Binder mutations against an SprT-like domain-containing protein

An arginine ringed by acidic binder side chains marks this site on the target, an SprT-like domain-containing protein from Eubacteriales. The minibinder has 78 residues.

Target sequence: MRDLLKYAAECMAGLDRLGIRYAKDVRFTVNARATSRLGLCRKKGSQYEIEISHLLLDERTPEESLKNTLCHELLHTCYGCMKHTGRWKAYAERVNAAYGLNIKRAAAAGDREIPEELLPKANYLVRCESCGTEYGRQKLSPLIQHPERYRCGKCKGKLNRIK

Starting binder: EDLREKEATDSYGAEVYLYFEEGSDEIIEVSEYDDGEPYIYYIISAEYDSDDDIYELELSEYKGDDEYEVYMDFILNQ

Predicted starting complex, target first:
């Protein structure tokens, strides 16, 4: 398993070389359970916590995925950068150009490159009766327990629980 | 009671599902895959950026008595 603090220090050094000023009071933590949320930046006053999914620290996950996520979250600690517009975006473009990273405002599902063998299979499924689209969940969410309250986001068809 | 669900990808790369009331662009619920304890977010504000087709959410998350601010963007999946 990769060393989160080592990679964070490398990302910070990279930002230092570009003159990008990130927050001094940042804690880094690992989420040992998260499989869908790969990174998160939490803010309380001047304090920041960057939480990284254990999936990004697995040796089978591309190293670039970890670096993209760490830099993405570190940029949120810059002044005026909690939203993905303006200054955050300009900083992300500079980092991408300097180091060949692919930091985006929001990643498409395929951009994460987590090996499929590391991802959990959905415990519960609903399916649109009109277009056949399936929606998976790990827990008995409101969608799974009461699919009649929801419509397919793709075609507005009726949803039925199938697992 | 007719809620619309849309599949999206958040700014952190997770696949999520956004829920809207019928006839409204206001997001009322967010859910994501969770293989552990649930993630509980309270929606402070939501904006839709029609130029980028992105939902910008300001959320609060409680860890014990502490309240944290979290910002997420959601891109609707094709």
């Amino acid at each position: 398993m990769r060393d989160l603090l080592k990679y964070a220090a490398e990302c910070m050094a990279g930002l230092d070389r570009l003159g990008i000023r990130y927050a001094k009071d940042v804690r880094f933590t690992v989420n040992a359970r998260a499989t869908s949320r790969l990174g998160l930046c939490r803010k309380k006053g001047s304090q920041y916590e960057i939480e990284i999914s254990h999936l990004l620290l697995d040796e089978r996950t591309p190293e670039e995925s970890l670096k993209n996520t760490l830099c993405h979250e570190l940029l949120h600690t810059c002044y005026g950068c909690m939203k993905h517009t303006g200054r955050w975006k300009a900083y992300a473009e500079r980092v991408n150009a300097a180091y060949g990273l692919n930091i985006k405002r929001a990643a498409a599902a395929g951009d994460r490159e987590i090996p499929e063998e590391l991802l959990p299979k959905a415990n519960y499924l609903v399916r649109c009766e009109s277009c056949g689209t399936e929606y998976g969940r790990q827990k008995l969410s409101p969608l799974i327990q009461h699919p009649e309250r929801y419509r397919c986001g793709k075609c507005k068809g009726k949803l039925n629980r199938i697992k | 009671e007719d809620l619309r669900e849309k599949e999206a990808t958040d700014s952190y790369g997770a696949e999520v599902y956004l829920y809207f009331e019928e006839g409204s662009d206001e997001i009322i619920e967010v859910s994501e895959y969770d293989d552990g304890e649930p993630y509980i977010y309270y929606i402070i504000s939501a904006e839709y950026d029609s130029d980028d087709d992105i939902y910008e959410l300001e959320l609060s998350e409680y860890k014990g008595d502490d309240e944290y601010e979290v910002y997420m963007d959601f891109i609707l999946n094709q």

That arginine, Arg105, lies in a loop and forms salt bridges with binder Asp49, Asp52, Glu56 and Asp73. All structures and outcomes here are model predictions, untested by experiment. Each mutant is compared with the parent sequence, the best design so far. Mutations are always in the binder, and their contact partners belong to the target.

Mutant 1. Glu7, in the binder's first strand, has no steady target contact. What does Glu7Asp do?

Prediction: Affinity decreases, and no reliable complex emerges. The contacts do not explain why shortening this side chain matters.

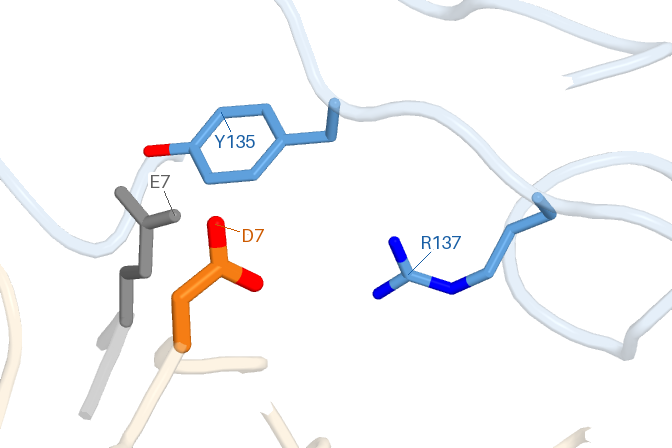
Glu7Asp near target Tyr135 and Arg137, with the old side chain gray, the new one orange and target residues blue. In every panel, a dashed line is a polar contact in that particular model; the text counts only contacts that most of the models share.

Mutant 2. Glu5, on the same strand, forms a salt bridge with Arg137 and rests against Leu143. How does Glu5Ile fare?

Prediction: A weaker binder is expected, with no dependable pose. Isoleucine cannot form the salt bridge, which may matter in this parent.

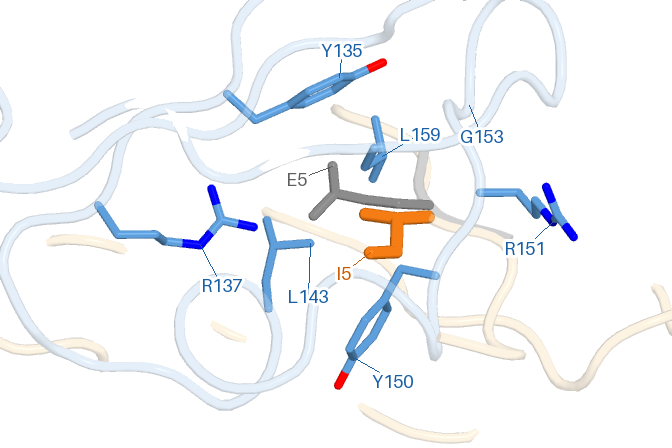
Glu5Ile among target Tyr135, Arg137, Leu143 and Tyr150.

Mutant 3. Thr9 lies against Ala107 and Ala108, Asp35 grazes Arg33 and Gln138, Ile54 rests on Arg105, and Glu61 pairs with Arg42. What follows from Thr9Glu/Asp35Asn/Ile54Arg/Glu61Ala?

Prediction: The set is harmful, leaving the model unsure of the pose. Positive charge beside Arg105 and the lost Arg42 salt bridge are plausible causes, but neither is isolated.

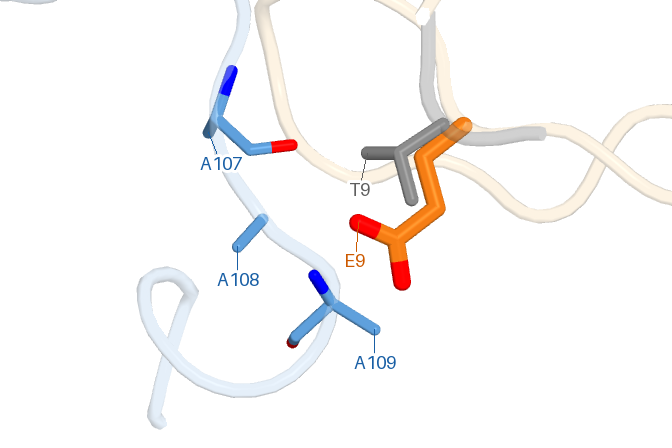
Thr9Glu beside target Ala107, Ala108 and Ala109.

Mutant 4. Ile75, in the last strand, touches Ala106. Does Ile75Val matter?

Prediction: It is harmless, with affinity about unchanged. Valine makes no steady contact, so that touch seems dispensable.

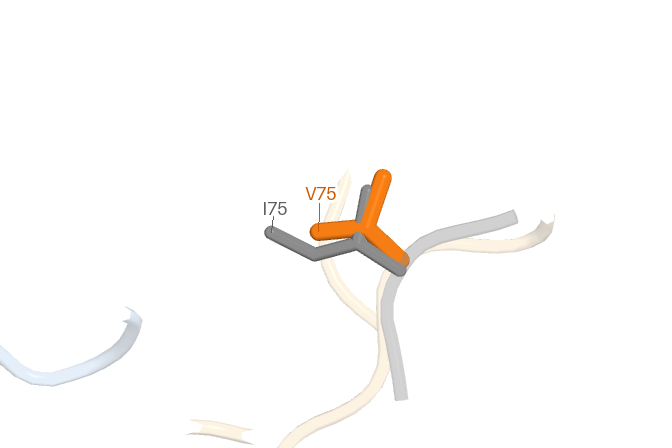
Ile75Val, with no target residue close enough to draw.

Mutant 5. Glu67, also in the last strand, only brushes Lys44. What about Glu67Ala?

Prediction: The mutant is less likely to bind, by the model, and has no trustworthy pose. So faint a contact explains little, though negative charge may suit this basic surface.

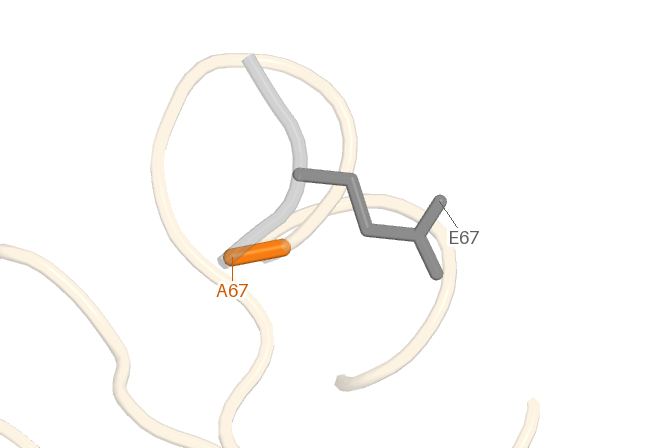
Glu67Ala, with no target residue within drawing range.

Mutant 6. The backbone of Ser11 hydrogen-bonds to His72, Glu15 touches Ala109, Tyr33 skims Ser36 and Gln138, and Glu56 pairs with Arg105. What is the effect of Ser11Thr/Glu15Ala/Tyr33Leu/Glu56Lys?

Prediction: Affinity decreases, and the binder finds no convincing placement. Lysine could repel Arg105, although any of the mutations may contribute.

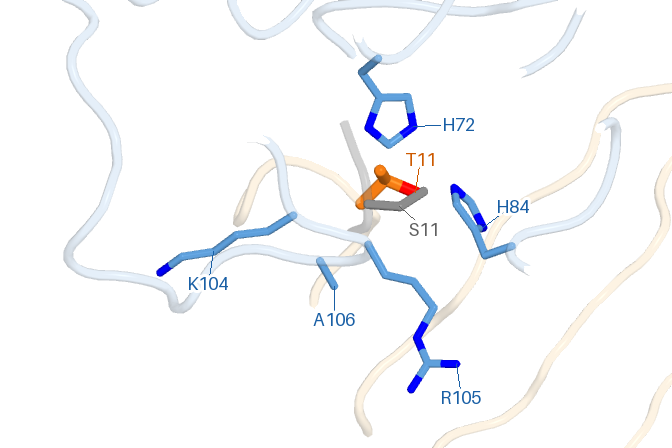
Ser11Thr near target His72, His84 and Arg105.

Mutant 7. Asp66, in the last strand, lies against Lys44 and forms a salt bridge with it. How does Asp66Glu compare?

Prediction: A stronger binder is expected, and it becomes the parent sequence. Glutamate keeps the salt bridge, while binder Ser11 gains a hydrogen bond to the Arg105 backbone and Glu7 reaches Leu143. The longer side chain may let the binder settle differently.

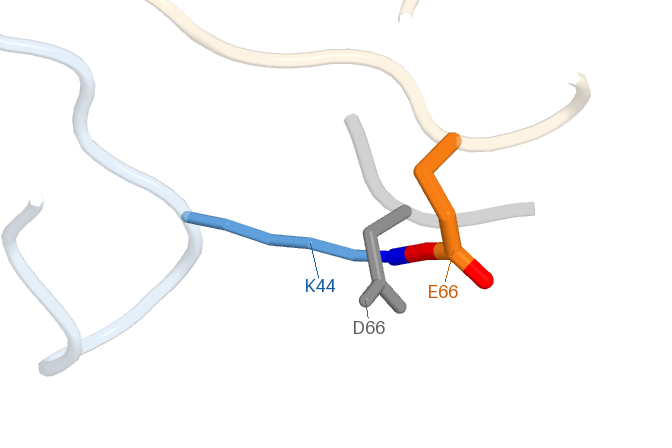
Asp66Glu beside target Lys44.

Mutant 8. Tyr71, further along that strand, leans on Met82 and Lys83 in a target loop. What happens with Tyr71Ser?

Prediction: Affinity increases greatly, and the mutation is carried forward. Serine still touches Met82 and now hydrogen-bonds to its backbone, while binder Glu56 gains hydrogen bonds to His84. A small hydroxyl side chain probably fits this loop more closely than a ring.

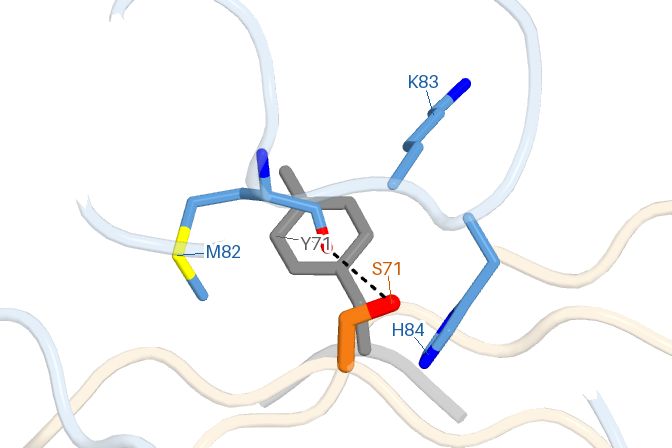
Tyr71Ser beside target Met82, Lys83 and His84.

Mutant 9. In this parent, Glu5 pairs with Lys139, Ala14 touches Ser36, Glu37 grazes Arg33, and Glu69 bonds backbone to backbone with Lys43. How does Glu5Thr/Ala14Leu/Glu37Pro/Glu69Lys fare?

Prediction: It is very harmful, and no reliable pose remains. Stripping acidic groups from the binder may be costly against a basic target, but the blame cannot be assigned.

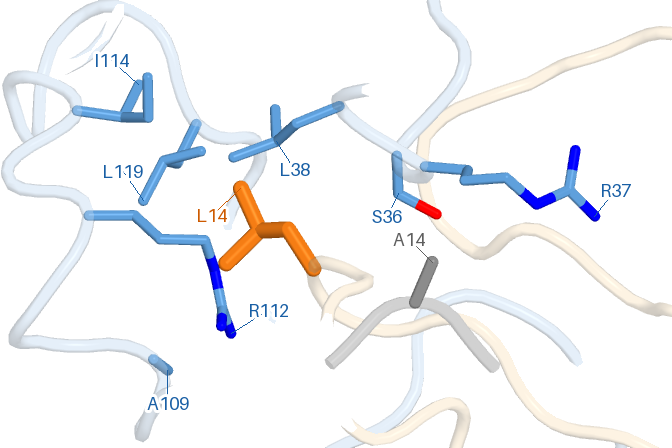
Ala14Leu near target Ser36, Arg37, Leu38 and Arg112.

Mutant 10. Tyr12, in a loop, nestles against Leu38, Gly39, Thr69 and His72 and hydrogen-bonds to Glu73. What does Tyr12His do?

Prediction: A much weaker binder is expected. Histidine loses Gly39 and the Glu73 bond, and binder Ser11 and Glu56 lose hydrogen bonds to Arg105 and His84. In this parent, the shorter ring apparently falls short of Glu73.

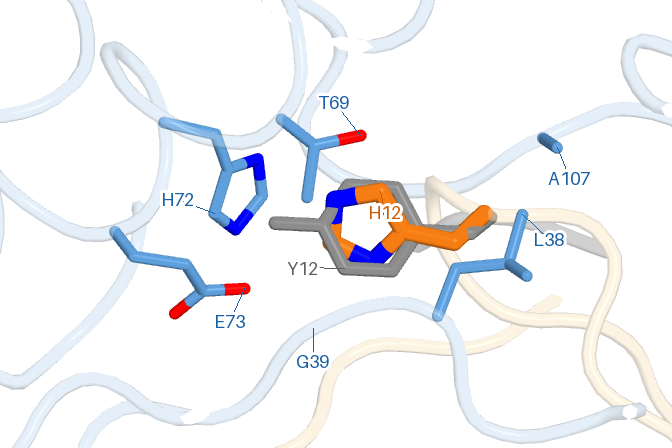
Tyr12His among target Leu38, Thr69, His72 and Glu73.

Mutant 11. Arg4 has no steady contact, Glu5 pairs with Lys139, Glu32 rests on Arg37, and Tyr33 barely reaches Ser36. What comes of Arg4Trp/Glu5Ile/Glu32Gln/Tyr33Glu?

Prediction: Affinity increases, making this the new parent sequence. Trp4 lies against Arg151 and Lys156. Ile5 touches Tyr135 and Leu143 and bonds backbone to backbone with Arg151 and Gly153, suggesting strand pairing. Gln32 stays on Arg37, and Glu33 forms a salt bridge with Arg137. Glu5Ile was harmful alone in an earlier parent, so context seems to matter, and no single mutation earns the credit.

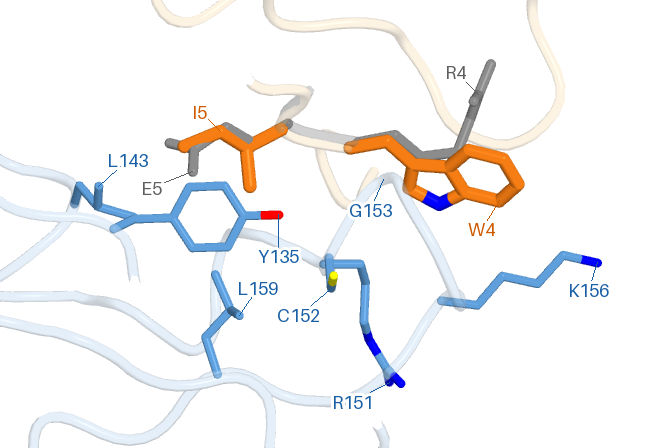
Arg4Trp and Glu5Ile near target Tyr135, Leu143, Arg151 and Lys156.

Mutant 12. Tyr12 still contacts Leu38, Gly39, Thr69, His72 and Glu73. What does Tyr12His do in this parent?

Prediction: It is harmless here, and the parent stays. Histidine keeps all these contacts, including the Glu73 hydrogen bond. That bond may matter more than which ring supplies it.

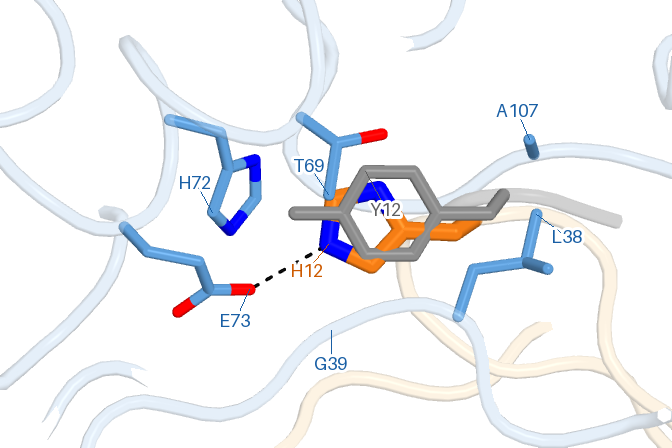
Tyr12His near target Gly39, His72 and Glu73.

Mutant 13. Ser71 touches Met82 and hydrogen-bonds to its backbone. How does Ser71Asn compare?

Prediction: The mutant is less likely to bind, by the model. Asparagine, like the original tyrosine, touches Met82 and Lys83 without the hydrogen bond. Serine's size and hydroxyl placement seem to count for more than polarity alone.

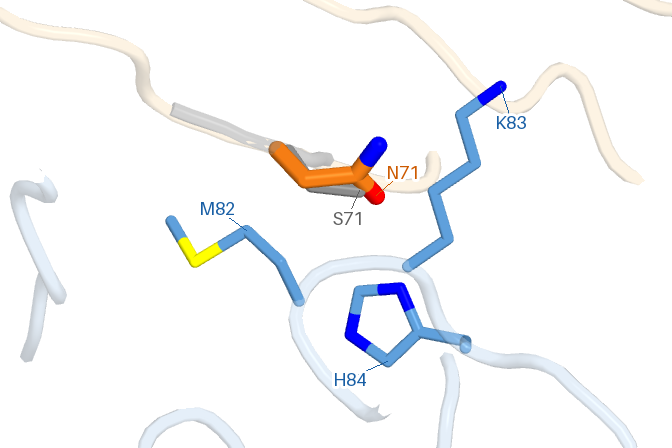
Ser71Asn beside target Met82, Lys83 and His84.

Mutant 14. Tyr17 lies against Tyr135, Arg137 and Leu143 and hydrogen-bonds to the Gly136 backbone. Asp35 skims Arg33, Gln138 and Lys139, Glu56 pairs with Arg105, and Glu69 bonds to the Lys43 backbone. What follows from Tyr17Ser/Asp35Thr/Glu56Asn/Glu69Arg?

Prediction: Affinity decreases. Ser17 only hydrogen-bonds to Arg137, and Asn56 gives up the salt bridge. Thr35 gains a bond to the Arg33 backbone, while Arg69 keeps the Lys43 bond. Lost ring packing and negative charge may outweigh the gains.

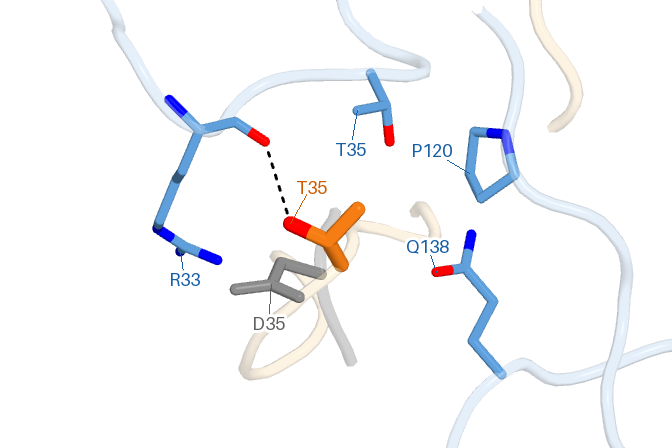
Asp35Thr near target Arg33, Thr35, Pro120 and Gln138.

Mutant 15. Asp34, in a loop, hydrogen-bonds along the target loop from Arg33 to Arg37. What is the effect of Asp34Asn?

Prediction: Affinity is about the same. Asparagine bonds only to the Ala34 backbone, but binder Asp35 now pairs with Arg33 and Glu33 bonds to the Lys139 backbone, perhaps compensating.

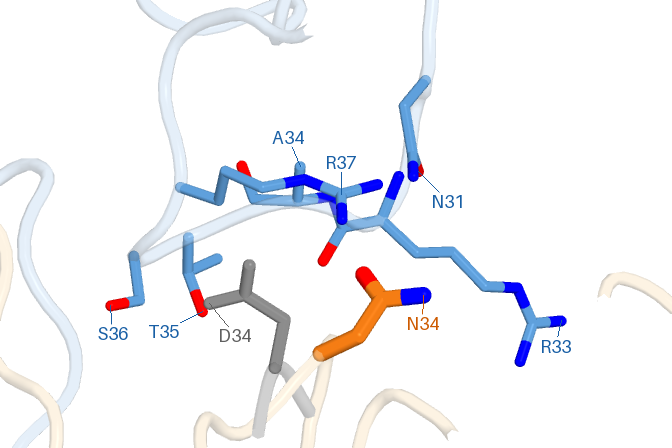
Asp34Asn along the target loop from Arg33 to Arg37.

Mutant 16. Tyr17 sits against Tyr135, Arg137 and Leu143 with its bond to Gly136, Gln32 touches Arg37, Asp52 pairs with Lys89 and Arg105, and Ile54 rests on Arg105. How does Tyr17Phe/Gln32Lys/Asp52Ser/Ile54Glu fare?

Prediction: A far weaker binder is expected, with no credible pose. The missing hydroxyl, lysine beside Arg37 and lost salt bridges are all candidates, and cannot be separated.

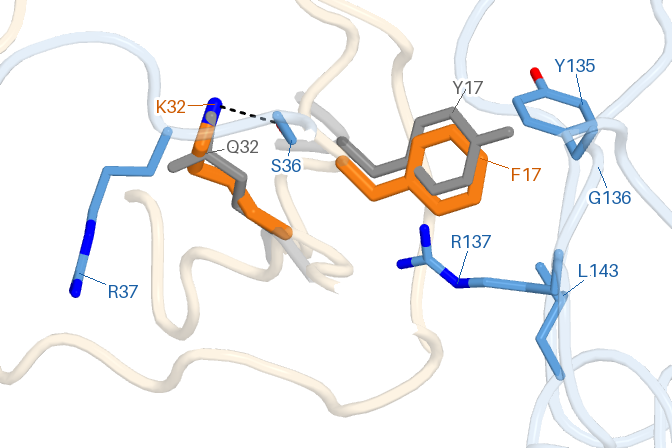
Tyr17Phe and Gln32Lys near target Arg37, Tyr135, Gly136 and Arg137.

Mutant 17. Ala14, in the second strand, touches Ser36. What does Ala14Asp do?

Prediction: It is harmless, with no clear gain. Aspartate adds a salt bridge with Arg112 and a hydrogen bond to the Leu38 backbone, but binder Asp34 loses its bond to Arg37. The cost of partly burying a charge may also offset the new contacts.

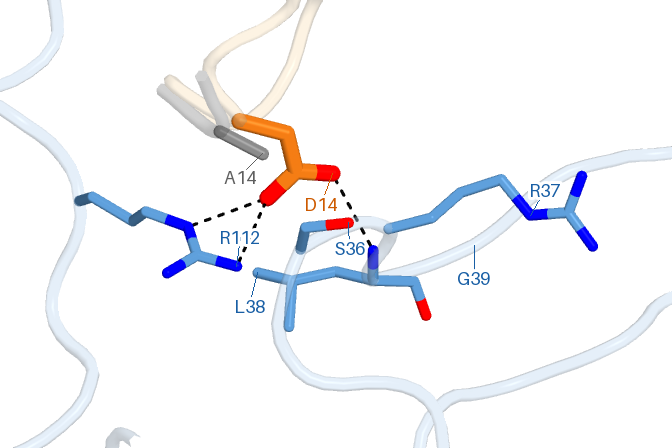
Ala14Asp near target Ser36, Arg37, Leu38 and Arg112.

The best design overall is mutant 11, which carries Arg4Trp/Glu5Ile/Glu32Gln/Tyr33Glu/Asp66Glu/Tyr71Ser. It is predicted to bind far more strongly than the starting design, with a confidently modelled interface.

Final binder: EDLWIKEATDSYGAEVYLYFEEGSDEIIEVSQEDDGEPYIYYIISAEYDSDDDIYELELSEYKGDEEYEVSMDFILNQ

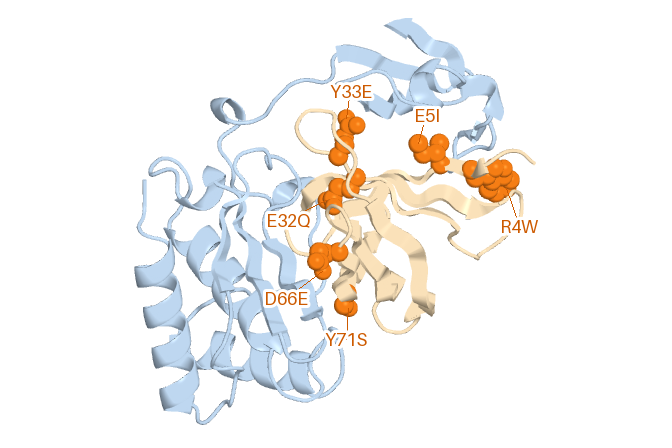
The final complex, with the target pale blue, the binder pale orange and side chains that differ from the start as orange spheres.

The predictions favor a binder that meets this target's basic surface with acidic side chains: binder Asp49, Asp52, Glu56 and Asp73 around Arg105, Glu61 at Arg37 and Arg42, Glu33 at Arg137, and glutamate rather than aspartate at position 66, facing Lys44. The clearest single gain comes from serine at binder position 71, bonding to the Met82 backbone. Position 12 appears to need a ring that reaches target Glu73, with tyrosine the safer choice. Binder Trp4 and Ile5, favored only as part of a set, join Tyr17 in covering the target strands around Tyr135 and Arg151.

The predictions argue against tyrosine or asparagine at binder position 71 and, for less clear reasons, against Glu7Asp and Glu67Ala. Adding positive charge near the target's arginines and lysines also looks unfavorable, although that evidence comes only from combined mutations.